Q: The target is a PRC-barrel domain-containing protein from Methanosarcinales.

Target sequence: MAKVFAKNLSNKQVMATDGTELGVLNNIVMDGKTGELEDLIVKPDIGLDTSKYQKDGQYIIVPFESVSAIKDYIVVDKTMAKGLPFDRD

Starting binder: MKKFYGVIHVDEDGNPSATLEGPDGKSYFSAKDFRIRLPKEDRPEFIRELKKEFGIPDDVILDIDFVDN

The two are predicted to dock like this:
């Protein structure tokens, strides 16, 4: 039986609803208790200003709740994608 | 119901993958590069229940990338 190699999420582009390209999806964090998707781990495009996002090393952390569409691109709401602690009050 | 969920699948070799189900109930795509946020003390039960669900022998090692809270 042939195995399906999982390259399915690698290289999927992530963009904001205003057309800003954020970068390329690296992986997804899932809540082990609920199965809900928590975060996208995104490799930011070189030109992206990452100052407003939560970071994990060279990656930015984009809350999955900001996702508005998944088709050829993963589309996120730009305001919800930012991880400023004040916005999570 | 506007949430997306990861549905874990395990193939016959014990390799886990996840499909993303949207709020409309449709499956979009799958991911093998995913992480599961789970405290260390809960991981043994999580693995046991996953093996039970998929009928995986206890001596099979599941390659799950866990992260702490």
């Amino acid at each position: 039986m042939a195995k399906v190699f999982a390259k399915n999420l690698s290289n999927k582009q992530v963009m904001a609803t205003d057309g800003t390209e954020l970068g390329v999806l690296n992986n997804i964090v899932m809540d082990g208790k609920t199965g809900e998707l928590e975060d996208l781990i995104v490799k930011p495009d070189i030109g992206l200003d990452t100052s407003k996002y939560q970071k994990d090393g060279q990656y930015i952390i984009v809350p999955f709740e900001s996702v508005s569409a998944i088709k050829d691109y993963i589309v996120v709401d730009k305001t919800m994608a930012k991880g400023l602690p004040f916005d999570r009050d | 119901m506007k949430k997306f969920y990861g549905v874990i699948h395990v193939d016959e070799d014990g390799n886990p993958s996840a499909t993303l189900e949207g709020p409309d109930g449709k499956s979009y795509f799958s991911a093998k590069d995913f992480r599961i946020r789970l405290p260390k003390e809960d991981r043994p039960e999580f693995i046991r229940e996953l093996k039970k669900e998929f009928g995986i022998p206890d001596d099979v090692i599941l390659d799950i990338d866990f992260v702490d809270n």

A: Every verdict on binding here rests on computed assessments of predicted structures, with nothing measured.

Q: The first round is K3E+Y28D+K32I. What happens?

A: Binder Lys3 forms a salt bridge with target Glu36, while Tyr28 and Lys32 have no steady partners. Predicted affinity is about the same, so the starting design remains the baseline. None of the new side chains holds onto the target. The binder shifts, losing its Phe4 packing but bringing Val7 against target Lys3 and Phe5, which may offset the losses.

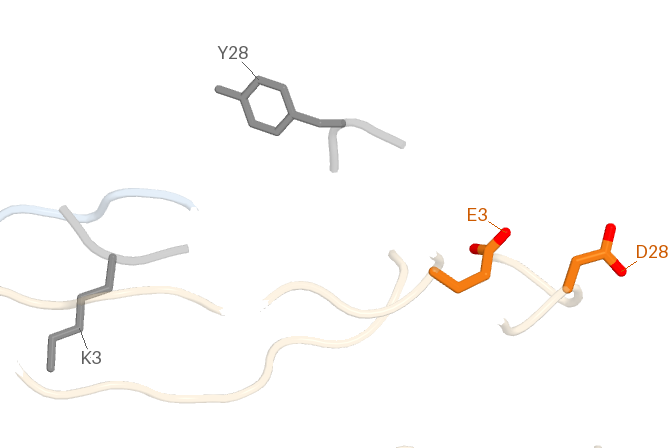
Y28D and K3E, with the old binder overlaid on the new pose; old side chains are gray, new ones orange and target residues blue, though none is near enough to appear here. Throughout, dashed lines are the polar contacts of just the one model drawn; the discussion ignores those that don't recur across predictions.

Q: What about F29I+L38K?

A: Binder Phe29 rests on target Leu9 and Ile70, and binder Leu38 on Gly32 and Lys33. The pair is expected to hurt and is dropped. No reliable binding arrangement emerges. Lost aromatic packing or a positive charge beside target Lys33 could be responsible.

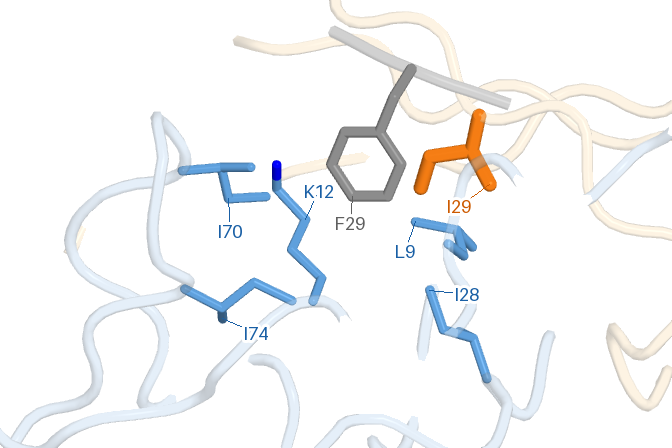
F29I overlaid on the earlier pose, near target Leu9, Ile28 and Ile70.

Q: How does S27Y fare?

A: Ser27, in the binder's third strand, makes no lasting contact. The variant is predicted to bind far more tightly and becomes the baseline. The pose adjusts, with Tyr27 lying against target Lys7, Leu9 and Ile70 and hydrogen bonding to the Ile70 backbone. Tyrosine probably suits this spot because its ring covers nonpolar surface beyond serine's reach while its hydroxyl finds a polar partner.

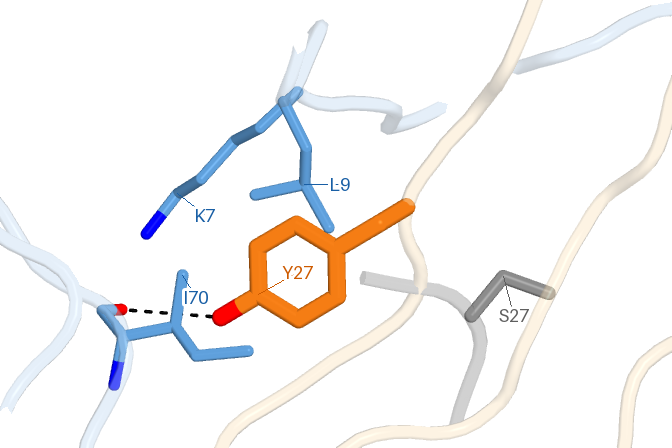
S27Y with target Lys7, Leu9 and Ile70, the old binder overlaid on the new pose.

Q: And F4Y?

A: Phe4, in the binder's first strand, touches target Leu37 and Phe64 and makes a backbone hydrogen bond with Leu37. Predicted affinity is lower, so phenylalanine stays. Tyr4 keeps the packing and reaches target Ile70, but the backbone bond disappears. The added hydroxyl may fit poorly in this hydrophobic patch.

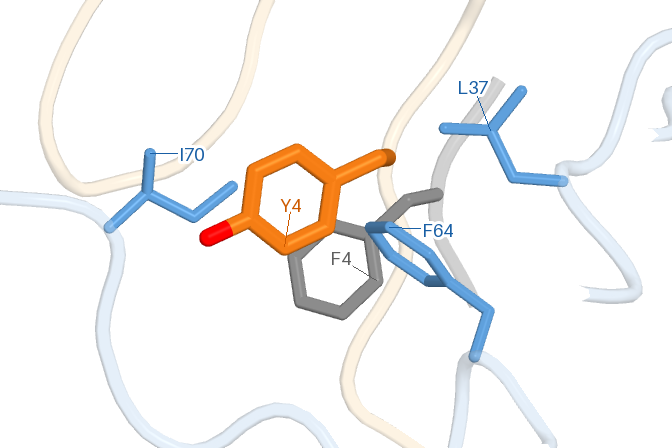
F4Y beside target Leu37, Phe64 and Ile70.

Q: What comes of Y5F+L20K+F34L?

A: Binder Tyr5 lies on target Gly35 and Glu36, Leu20 meets target Leu37, and Phe34 grazes target Asn27 and Ile28. This set is expected to hurt badly and is discarded. The model cannot place the binder with confidence. Burying a lysine against target Leu37 is a plausible cause, although the swaps are not separated.

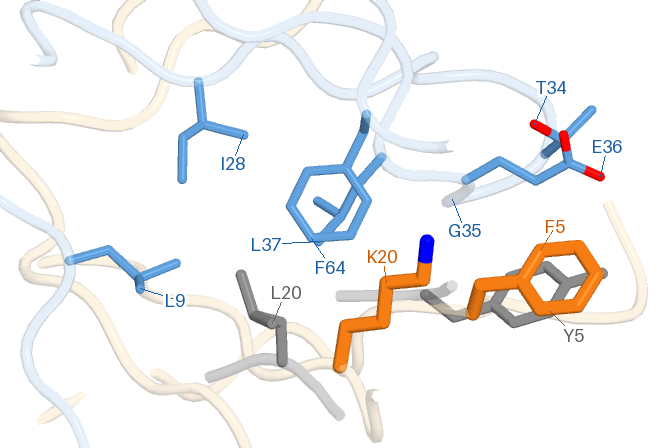
Y5F and L20K, with target residues including Gly35, Glu36 and Leu37.

Q: Where does Y5V+Y28Q+F46H lead?

A: Binder Tyr5 covers target Gly35 and Glu36, Tyr28 pairs its backbone with target Lys7, and Phe46 in the helix touches target Gly32. Predicted affinity is much lower, and the baseline stands. Gln28 preserves the backbone bond, but Val5 and His46 only brush the two target glycines. Thinner packing over that target loop may explain part of the loss.

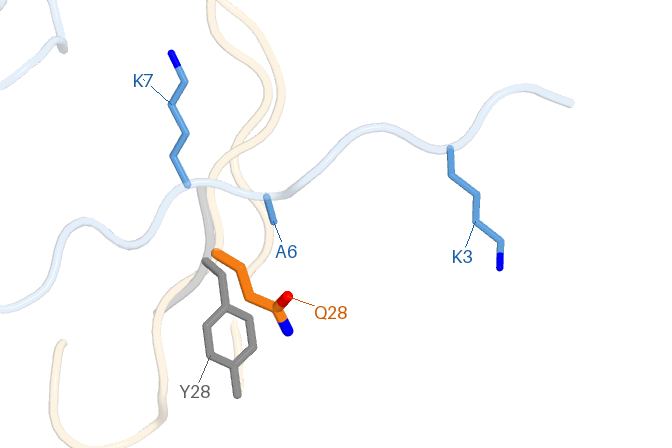
Y28Q near target Lys3, Ala6 and Lys7.

Q: What does K3L do?

A: In the baseline, binder Lys3 still has its salt bridge to target Glu36. The variant is predicted to bind far more weakly, so lysine is retained. Leu3 finds no steady partner, and binder Tyr5 slips off target Gly35. Losing the charge pair probably matters in this pose, though the first round, with its shifted pose, suggests it is not always needed.

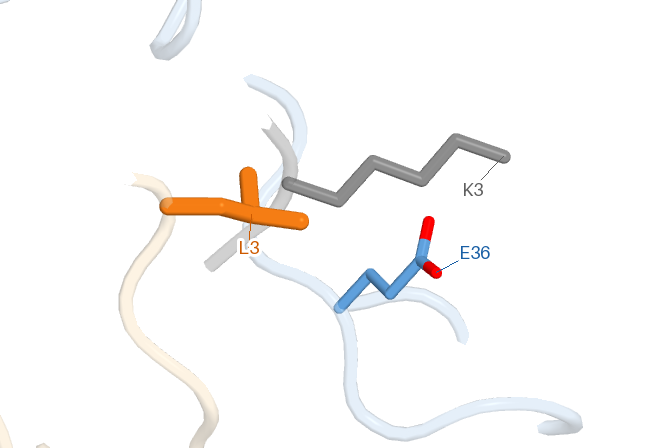
K3L beside target Glu36.

Q: How about D24N+K26Y?

A: Binder Asp24 touches target Ile70 and hydrogen bonds to its backbone, while Lys26 skims the target's N-terminal stretch. These swaps are expected to hurt and are left behind. Tyr26 gains packing on target Val4 and a backbone bond with Lys7, but Asn24 nearly lets go of Ile70. That loss may outweigh the gains.

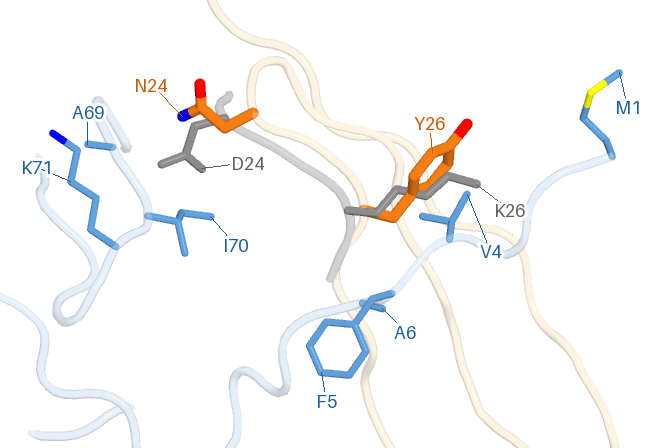
K26Y and D24N, with target residues including Val4, Ile70 and Lys71.

Q: And K26H alone?

A: Binder Lys26 has only glancing contact with target Met1, Phe5, Ala6 and Lys7. Predicted affinity is lower with histidine, so the baseline holds. His26 makes no stable contact, and binder Ile8 and Pro23 lose target Met30 and Val67, respectively. Other packing appears, however, and the contacts offer no clear explanation.

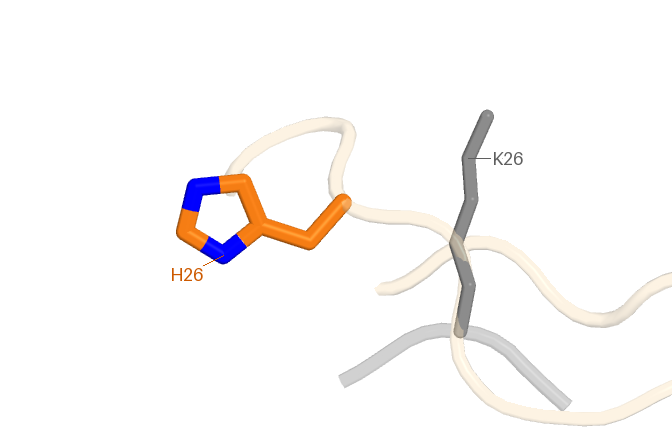
K26H, with the old binder overlaid on the new pose and no target residue near enough to draw.

Q: What is the result of D33N+I36V?

A: Binder Asp33 hydrogen bonds to target Ser10 and pairs its backbone with Ile28, and binder Ile36 sits on target Met30. The variant is predicted to bind more weakly and is set aside. Both new residues preserve those contacts, and Asn33 adds a bond to the backbone of target Asn26. The local contacts do not explain the decline, though binder Lys3 and Pro23 lose packing elsewhere.

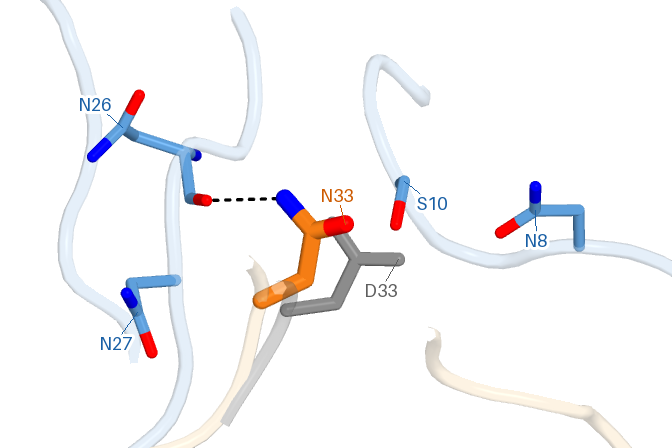
D33N among target Asn8, Ser10, Asn26 and Asn27.

Q: What about S17Y+L20I+F29L?

A: Binder Ser17 has no steady partner, Leu20 touches target Leu37, and Phe29 lies against target Leu9 and Ile28. The combination is expected to help, and all three swaps enter the baseline. Ile20 and Leu29 keep the same partners, and Tyr17 makes no firm contact. Binder Tyr28 gains a backbone bond with target Leu9, while binder Lys3 loses its salt bridge. Reshaped hydrophobic side chains may let the backbones pair more closely, but no single swap can take the credit.

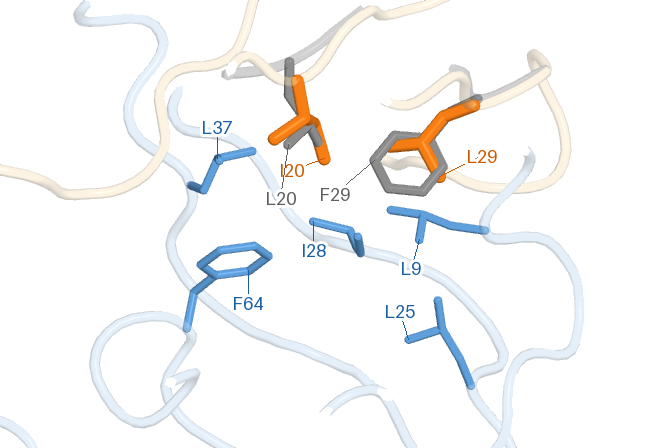
F29L and L20I, with target residues including Leu9, Ile28 and Leu37.

Q: How does A18L+D42E turn out?

A: Ala18, in the binder's second strand, scarcely reaches target Met30, and Asp42 in its helix forms a salt bridge with target Lys33. Predicted affinity is higher, and both swaps are carried forward. Leu18 now presses against Met30, Glu42 keeps the salt bridge, and binder Lys26 gains a backbone bond with target Lys7. Filling space beside the methionine is a likely contributor, though the longer acid could also matter.

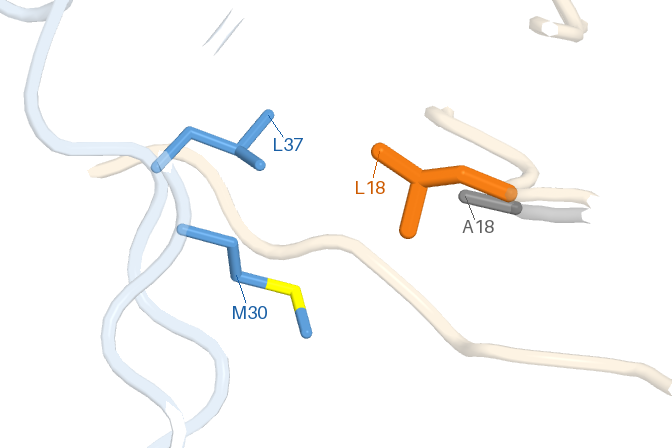
A18L beside target Met30 and Leu37.

Q: What happens with F4W+Y28R?

A: Binder Phe4 now contacts target Leu37, Phe64 and Val67. Tyr28 spreads over target Lys3, Ala6, Lys7 and Asn8, with backbone bonds to Lys7 and Leu9. The variant is predicted to bind more weakly and is not kept. Trp4 retains its partners and adds target Ile70, whereas Arg28 keeps only the backbone bonds. Trading a well-packed ring for a positive charge near two lysines may be the cost.

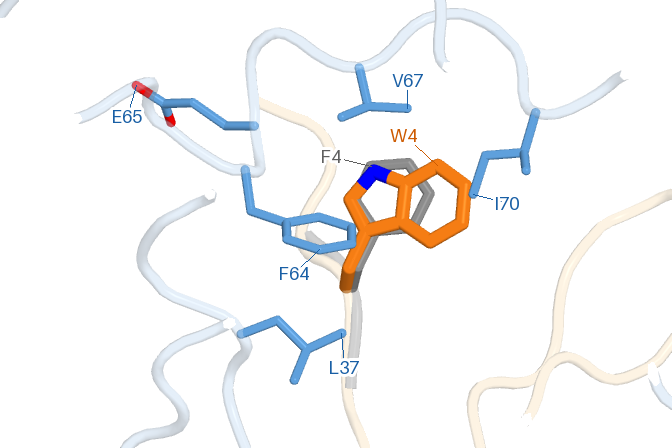
F4W, with target residues including Leu37, Phe64, Val67 and Ile70.

Q: And F4R+G6K+F46L?

A: Binder Phe4 occupies its hydrophobic patch and pairs with the backbone of target Leu37, Gly6 pairs with target Gly35, and Phe46 just grazes target Gly32. The set is expected to hurt, leaving the baseline unchanged. Arg4 moves to target Lys33 and Thr34, Lys6 and Leu46 have no lasting contacts, and both backbone bonds vanish. Two long, charged side chains probably pull the first strand out of place.

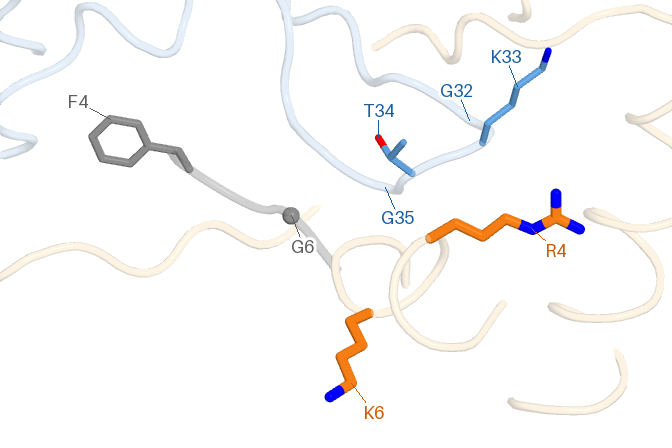
F4R and G6K near target Gly32 through Gly35, the old binder overlaid on the new pose.

Q: What does K32N bring?

A: Lys32, in a binder loop, lightly touches target Ser10. Predicted affinity is essentially unchanged, and the swap is not adopted. Asn32 has no steady partner, and binder Leu29 loses contact with Ser10. As in the first round, this position seems to contribute little.

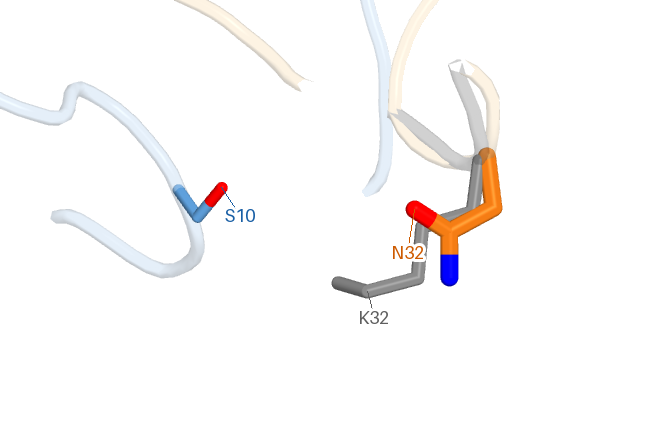
K32N near target Ser10.

Q: How does Y17H+Y27R+I36V compare?

A: Binder Tyr17 by now rests on target Lys3, Tyr27 on target Lys7, Leu9 and Ile70, and Ile36 on target Met30. The variant is predicted to bind more weakly, so the baseline stays. Val36 still reaches Met30, but His17 and Arg27 lose their hold, and binder Leu18 comes off Met30. Removing Tyr27 is the likeliest cause, given its effect when introduced alone.

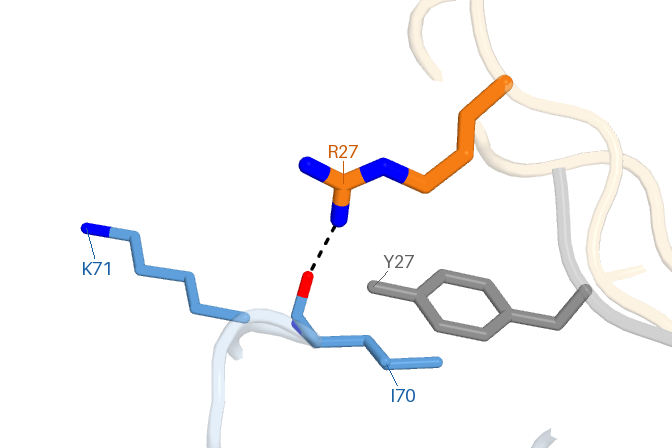
Y27R near target Ile70 and Lys71, the old binder overlaid on the new pose.

Q: What about F4Y+D33L?

A: Binder Phe4 sits against target Leu37, Phe64 and Val67, while Asp33 bonds to target Ser10 and the Ile28 backbone. Predicted affinity is lower, and neither swap is kept. Tyr4 holds its backbone bond this time and adds target Ile70, but Leu33 loses both hydrogen bonds. That polar loss probably matters, though F4Y is also expected to hurt by itself.

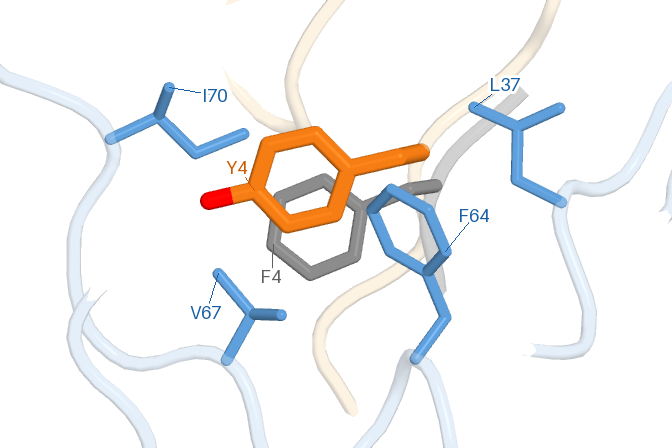
F4Y among target Leu37, Phe64, Val67 and Ile70.

Q: Which design comes out best overall?

A: The one carrying S17Y+A18L+L20I+S27Y+F29L+D42E. It is predicted to bind far more tightly than the start, and its interface is modelled with confidence.

Final binder: MKKFYGVIHVDEDGNPYLTIEGPDGKYYLSAKDFRIRLPKEERPEFIRELKKEFGIPDDVILDIDFVDN

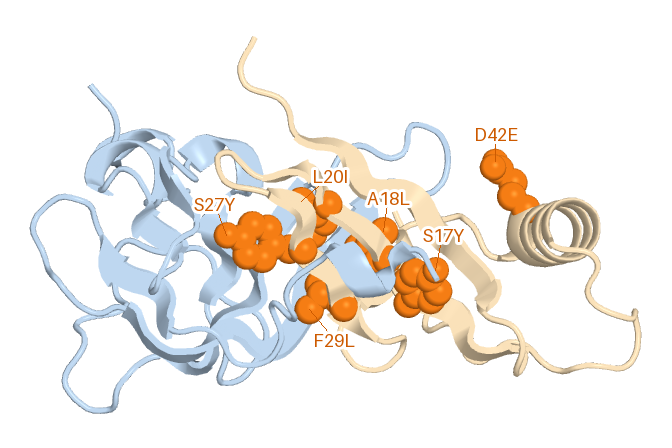
The whole final complex, with the target pale blue, the binder pale orange and side chains that differ from the start as orange spheres.

Q: What does this target want from a binder?

A: The predictions favor backbone pairing supported by hydrophobic packing. Binder Phe4 and Gly6 pair with target Leu37 and Gly35, binder Lys26 and Tyr28 with the target's Lys7 to Leu9 stretch, and binder Asp33, Arg35 and Arg37 with its Ile28 to Gly32 stretch.

The clearest side-chain preference is tyrosine at binder position 27, covering target Leu9 and Ile70. Phenylalanine is favored at position 4. With less certainty, because they change in groups, the predictions also favor tyrosines at 5 and 28, aliphatic residues at 18, 20 and 29, and aspartate at 24 and 33. Around that packing, binder Asp24 pairs with target Lys71, binder Arg37 with target Glu38 and Asp39, and binder Glu42 with target Lys33.

The predictions argue against charges at binder positions 4, 6, 20 and 27, a hydroxyl on Phe4, leucine in place of Lys3, and histidine in place of Lys26. Binder position 32 appears tolerant of change.